A tryptophan in a loop marks the binding site on the target, a VRR-NUC domain-containing protein. Around it lies a largely hydrophobic surface, rich in phenylalanines contributed by strands, loops and a helix. The binder is a nanobody.

Target sequence: MREKVVEQKLVSEVKKRGGICPKWVSPSFGGVPDRLVFLPKGKFGMVEVKAPGGKPRLLQVTRHKMFDGLGFKVHVLDSIEKIGEVLDAIETT

Starting binder sequence: QVQLVESGGALVQPGGSLRLSCAASGFIYPPIYVRWYRQAPGKEREWVAGMIMINGITSYEDSVKGRFTISRDDARNTVYLQMNSLKPEDTAVYYCNVISFGQYWGQGTQVTVSS

The predicted pose of the binder on its target:
């Protein structure tokens, strides 16, 4: 299963919950998470999508630690089966 | 340094209108998400409205939908909350919240709706 399949399912599941899941494009700041997640009632999260069994690269790990220090958890998503729990976690923010 | 300054809170009669402002300065990175929250005495802070900055899409809590409108002036780095048809239940301190490589809160502005 490729990363794009996991990403496409994430976008679909966000839409089913009434949300929006745009790509985060930042040409001047490398290693940002692939997707922003906006859910009803002002809920917000950041998601790094990987192929099944994939790991974040070193630059991405550094950026995730930076965001965590700023109070934002970056969710690493590497399977379709984990989408529900990631979105549940964002909804409780 | 990052600063958020809310203004425009006042005492108004039921049915009245107010426009709140949230003026932002000192942000190195563009805002991602701007939200308005409110907190009435003895209650938890609740989300009121939000604007996704990359596409301008707005959203509202059900009880304010149709009465409140969020808008922006990019030249002034300011986001507004236009509040129409105000009710006593809208009485609260209103807070601006900005997500921009960090989460930032203003000090709040008091809105009181009373006869």
């Amino acid at each position: 299963m490729r990363e794009k399949v996991v990403e496409q399912k994430l976008v679909s599941e966000v839409k089913k919950r009434g949300g929006i899941c745009p790509k985060w494009v930042s040409p001047s700041f490398g290693g940002v998470p692939d997707r922003l997640v906006f859910l009803p009632k002002g809920k917000f999260g950041m998601v790094e999508v990987k192929a099944p069994g994939g790991k974040p690269r070193l630059l991405q790990v550094t950026r995730h630690k930076m965001f965590d220090g700023l109070g934002f958890k970056v969710h690493v998503l590497d399977s379709i089966e984990k989408i529900g729990e990631v979105l549940d976690a964002i909804e409780t923010t | 340094q990052v600063q958020l300054v809310e203004s425009g809170g006042a005492l108004v009669q039921p049915g009245g209108s107010l426009r709140l402002s949230c003026a932002a300065s000192g942000f190195i990175y563009p805002p991602i998400y701007v939200r308005w929250y409110r907190q009435a005495p003895g209650k938890e802070r609740e989300w009121v409205a939000g604007m996704i900055m990359i596409n301008g899409i707005t959203s509202y809590e059900d009880s304010v939908k149709g009465r409140f409108t969020i808008s922006r002036d990019d030249a002034r780095n300011t986001v507004y909350l236009q509040m129409n048809s105000l009710k006593p239940e809208d009485t609260a301190v209103y807070y601006c919240n900005v997500i921009s490589f960090g989460q930032y809160w203003g000090q709040g502005t008091q809105v009181t709706v009373s006869s």

All structures and binding changes here come from computational prediction, and none is measured. Numbering runs sequentially along each chain and follows no antibody scheme. Edits are always in the binder, and each mutant is built from and compared with the incumbent, the best design so far.

## Mutant 1

The edits are I to V at position 52 (CDR2), and I to L at 99 and Q to I at 103 (CDR3). The original residues touch target F38, F44 and F72, and F72, respectively. The predicted effect on binding is strongly unfavorable. No reliable complex emerges, so contacts cannot explain the loss.

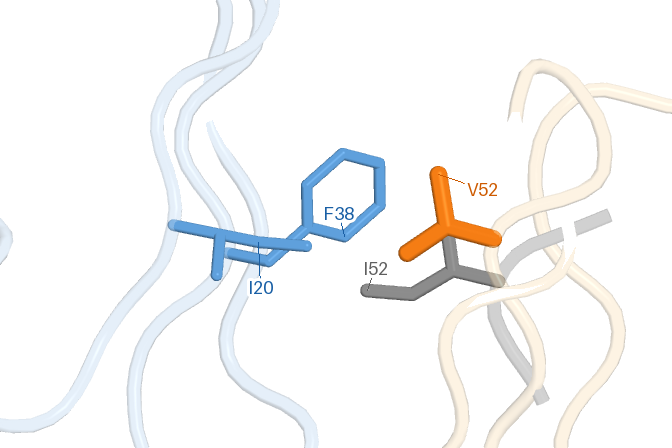
The edit I to V at 52 is shown with target I20 and F38, with the old side chain gray, the new one orange and target residues blue. Dashes in these pictures mark polar contacts in a single prediction; the text counts only contacts that most of the models share.

## Mutant 2

This mutant combines R to N at position 35 (CDR1), I to E at 52 and I to M at 99. R35 hydrogen-bonds to the backbone of target G42, while the isoleucines meet the target's phenylalanines. The edits greatly hinder predicted binding, leaving the placement uncertain. Asparagine may be too short to reach G42, and a charge may suit F38 poorly.

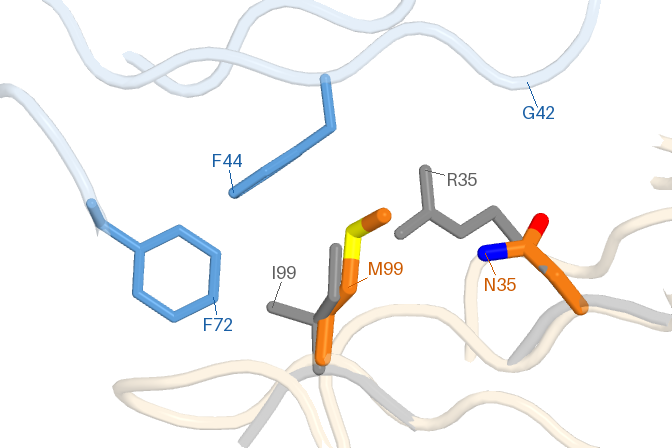
The edits I to M at 99 and R to N at 35 are laid onto the incumbent's pose, with target G42, F44 and F72.

## Mutant 3

The edits are I to V at position 52, I to T at 57 (CDR2) and Q to I at 103, whose original residues contact target F38, I20 and F72, respectively. Predicted affinity climbs, and all three edits carry forward. Each contact persists, and V52 also reaches target I20. Isoleucine plausibly suits the F72 ring, but no edit is isolated, and two also appear in mutant 1.

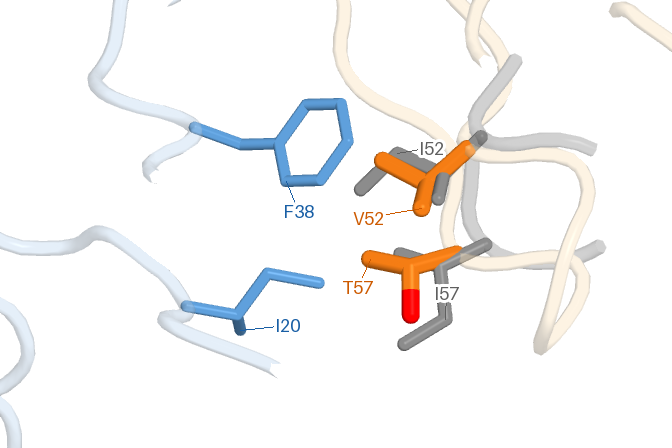
The edits I to V at 52 and I to T at 57 are shown with target I20 and F38.

## Mutant 4

The single edit is Y to H at position 29 in CDR1, where tyrosine rests against target F29. The computed effect is favorable, and this mutant becomes the incumbent. H29 keeps the same partner, so the contacts leave the gain unexplained. A smaller ring may fit this loop better.

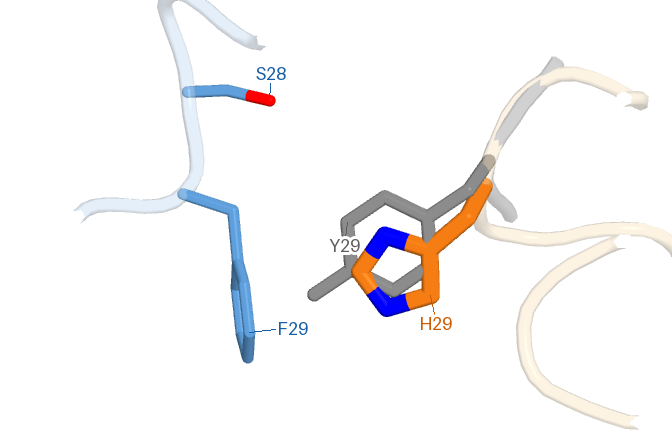
The edit Y to H at 29 is shown with target S28 and F29.

## Mutant 5

The edits are H to L at position 29, R to N at 35 and I to L at 103. The outgoing residues contact target F29, G42 and F72, respectively. Together the edits severely hinder modelled binding, and no dependable pose remains. Losing the ring at 29 or the hydrogen bond at 35 could be responsible.

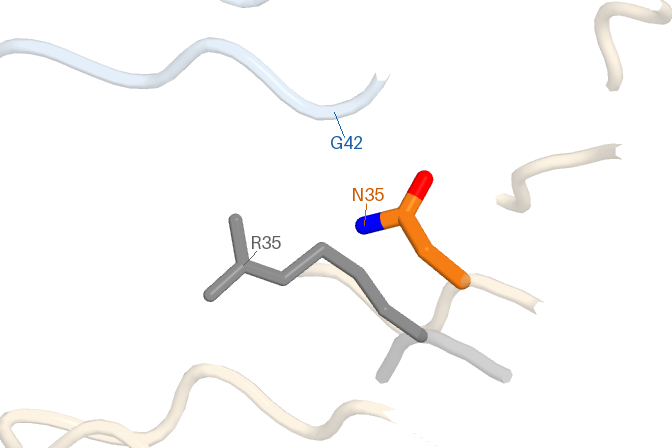
The edit R to N at 35 is shown with target G42.

## Mutant 6

The edit is I to P at position 32 in CDR1, where isoleucine lies against target W24 and F44. Predicted affinity falls sharply, and the binder has no convincing placement. Proline probably fills less of the space beside these rings, and its constrained backbone may distort the loop.

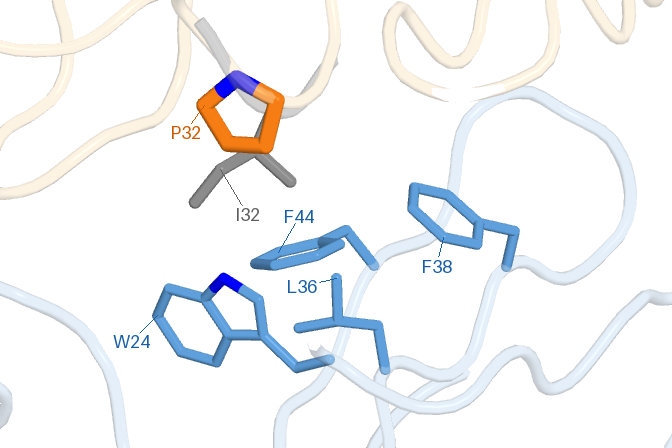
The edit I to P at 32 is laid onto the incumbent's pose, with target W24, L36, F38 and F44.

## Mutant 7

N to D at position 55 (CDR2) accompanies two reversions, T to I at 57 and I to Q at 103. N55 grazes target I20, T57 rests on it, and I103 meets target F72. The predicted effect is strongly unfavorable, with no trustworthy complex. A charge near the hydrophobic I20 may be costly, although the reversions could also contribute.

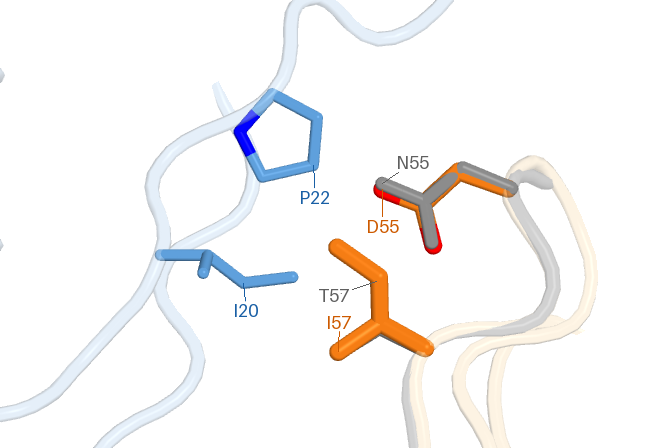
The edits T to I at 57 and N to D at 55 are laid onto the incumbent's pose, with target I20 and P22.

## Mutant 8

The sole edit is H to L at position 29, replacing the ring that meets target F29. It greatly hinders predicted binding. L29 still touches F29, so contact alone is insufficient, and a flat ring probably pairs better with the phenylalanine. This edit could by itself account for much of the loss in mutant 5.

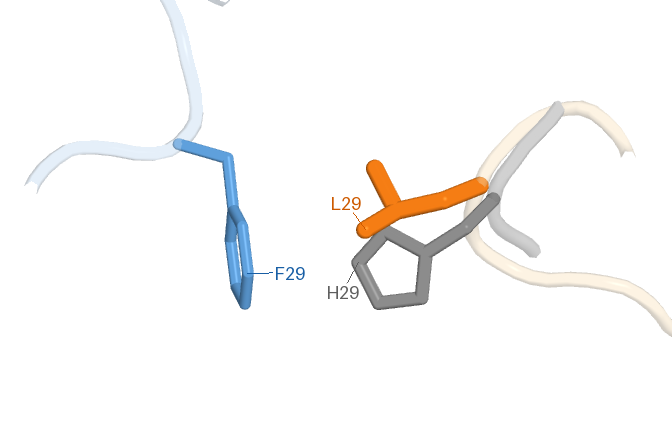
The edit H to L at 29 is shown with target F29.

## Mutant 9

The edit is I to L at position 103, where isoleucine leans on target F72. Modelled affinity is roughly preserved, and the incumbent stands. L103 only brushes F72, which suggests that close packing here is not essential.

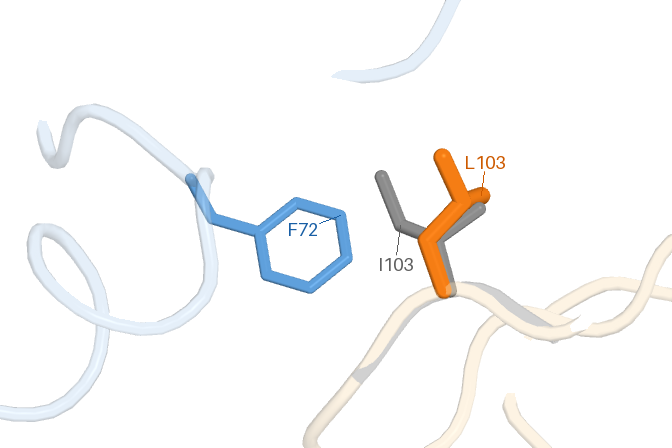
The edit I to L at 103 is shown with target F72.

## Mutant 10

The edits are Y to W at position 33 (CDR1), N to V at 55 and G to Y at 102 (CDR3). Y33 covers target F38, G42 and F44, while N55 skims target I20, and G102 skims L70 and F72. The computed effect is strongly unfavorable, and the pose is unresolved. Either large new ring could crowd the interface.

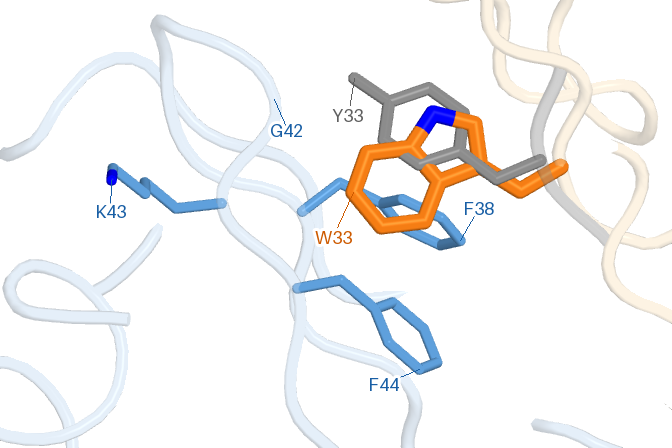
The edit Y to W at 33 is shown with target F38, G42, K43 and F44.

## Mutant 11

This mutant carries P to L at position 31 (CDR1), I to M at 54 (CDR2) and I to N at 103. P31 has no consistent target contact, I54 touches target P22, and I103 touches F72. The combination is about neutral for predicted binding and is not retained. L31 also lacks a steady partner, while M54 and N103 keep the existing ones. These positions appear tolerant, though opposing effects could cancel.

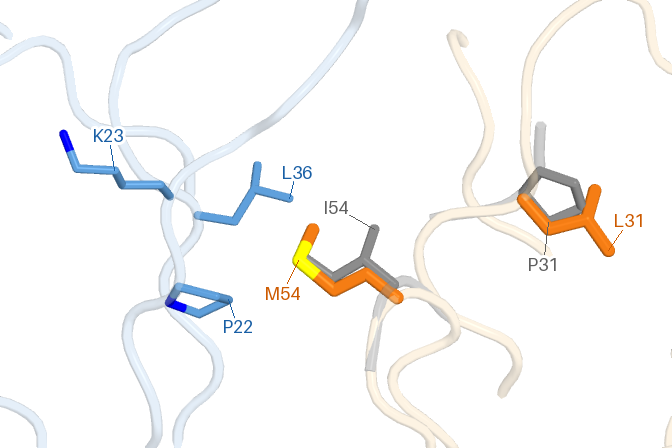
The edits I to M at 54 and P to L at 31 are shown with target P22, K23 and L36.

## Mutant 12

The edits are Y to N at position 33, V to I at 52 and I to P at 103. Y33 spans target F38, G42 and F44, V52 contacts I20 and F38, and I103 contacts F72. Predicted affinity drops steeply, without a credible pose. Asparagine may leave the target's strands poorly covered, and proline may strain CDR3.

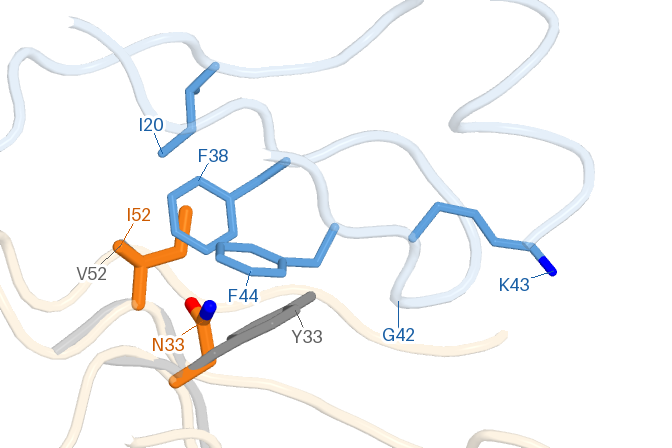
The edits Y to N at 33 and V to I at 52 are laid onto the incumbent's pose, with target I20, F38, G42, K43 and F44.

## Mutant 13

All edits fall in CDR3: I to Q at position 99, S to M at 100 and G to S at 102. I99 sits against target F44 and F72, while S100 lightly touches F72, and G102 grazes L70 and F72. The modelled effect is strongly unfavorable, and the placement is unreliable. A polar amide beside two phenylalanines is one plausible cause.

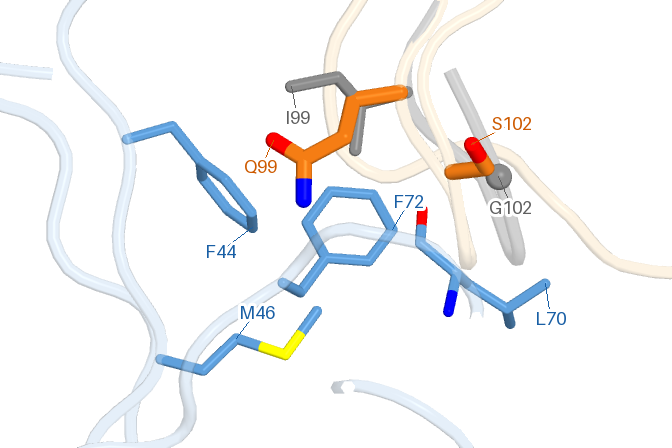
The edits I to Q at 99 and G to S at 102 are laid onto the incumbent's pose, with target F44, M46, L70 and F72.

## Mutant 14

The edits are Y to F at position 33, V to F at 52 and I to M at 99. The outgoing residues together cover target I20, F38, G42, F44 and F72. The set badly hinders predicted binding, and no clear pose emerges. Although all the replacements are hydrophobic, extra bulk at 52, a missing hydroxyl at 33 or a different shape at 99 could spoil the fit.

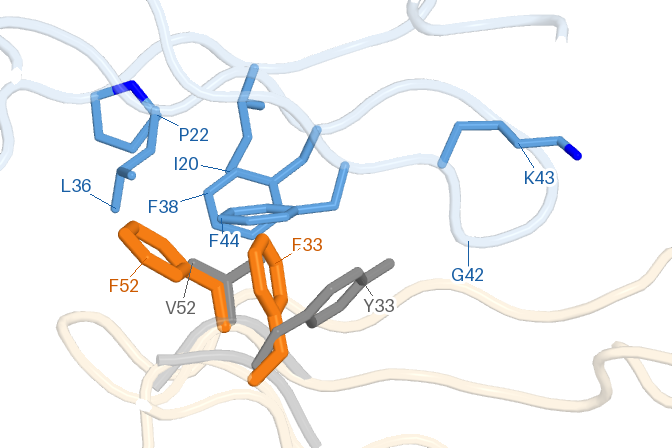
The edits Y to F at 33 and V to F at 52 are laid onto the incumbent's pose, with target I20, P22, L36, F38, G42, K43 and F44.

## Mutant 15

The single edit is F to S at position 101 in CDR3. F101 contacts target W24 and F29 in loops, and M66 and F67 in a helix. Computed affinity falls sharply, and the binder has no assured position. A small polar side chain probably cannot fill this aromatic pocket.

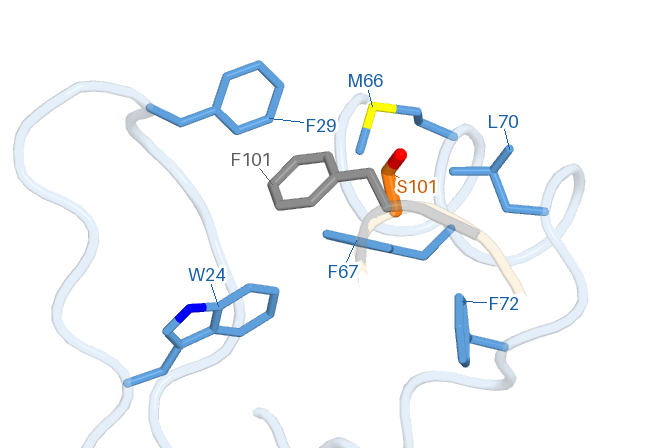
The edit F to S at 101 is laid onto the incumbent's pose, with target W24, F29, M66, F67, L70 and F72.

## Mutant 16

The edits are I to M at position 99, S to R at 100 and I to P at 103. Both isoleucines contact target F72, which S100 just grazes, and I99 also meets F44. The predicted effect is strongly unfavorable, with no reliable complex. M99 and P103 each recur in large losses, but neither is tested alone, and the new charge may also matter.

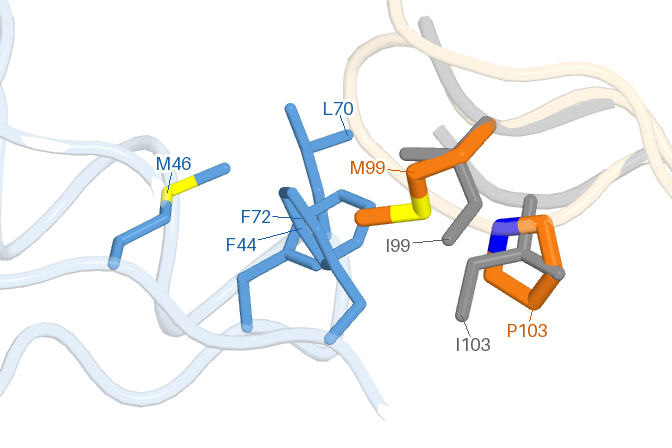
The edits I to M at 99 and I to P at 103 are laid onto the incumbent's pose, with target F44, M46, L70 and F72.

## Mutant 17

The edits are I to M at position 54, N to L at 55 and I to L at 99. I54 touches target P22, N55 brushes I20, and I99 meets F44 and F72. The combination helps predicted binding and becomes the incumbent. M54 and L55 both lie against target P22, and L99 keeps both phenylalanines. Binder I103 gains target G71, while V52 loses target I20. Added hydrophobic cover on P22 may explain the gain, but no edit is isolated. L99, also present in mutant 1, is evidently acceptable in this setting.

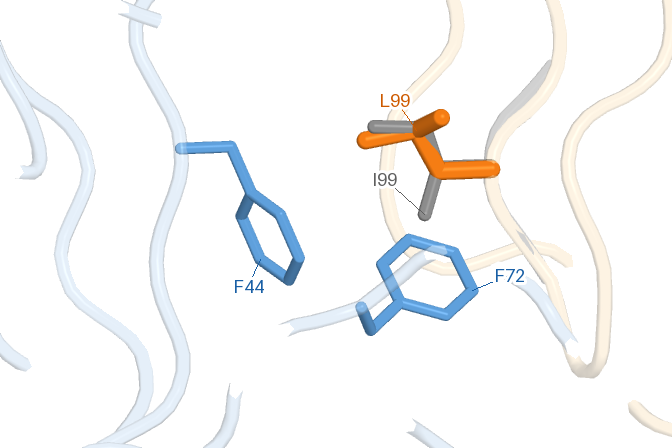
The edit I to L at 99 is shown with target F44 and F72.

## The best design and the target's preferences

Mutant 17 is the best design overall. It has a confidently modelled interface and is predicted to bind far better than the start, from which it differs by H29, V52, M54, L55, T57, L99 and I103.

Final binder sequence: QVQLVESGGALVQPGGSLRLSCAASGFIHPPIYVRWYRQAPGKEREWVAGMVMMLGTTSYEDSVKGRFTISRDDARNTVYLQMNSLKPEDTAVYYCNVLSFGIYWGQGTQVTVSS

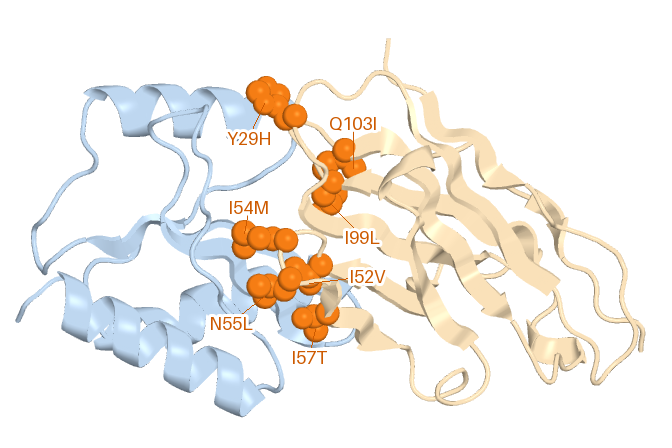
The final complex is shown with the target pale blue, the binder pale orange and the side chains that differ from the start as orange spheres.

The predictions favor a hydrophobic interface with closely fitted shapes. Single edits give the clearest support to binder F101 in the pocket of target W24, F29, M66 and F67, to I32 against target W24 and F44, and to a ring at 29, preferably histidine, against target F29.

Combined edits support, less directly, keeping binder Y33 over the target's strands, R35 bonded to the G42 backbone, and a branched aliphatic residue at 99 against F44 and F72. The best design also places V52 on target F38, T57 on I20, and M54 and L55 on P22, while the unedited framework W47 covers target K41 and G42. Position 103 is more permissive.

The predictions argue against serine at 101, proline at 32 and leucine at 29. More tentatively, they disfavor new charges beside the hydrophobic surface, bulky rings at 52 or 102, methionine or glutamine at 99, proline at 103, and replacement of Y33 or R35.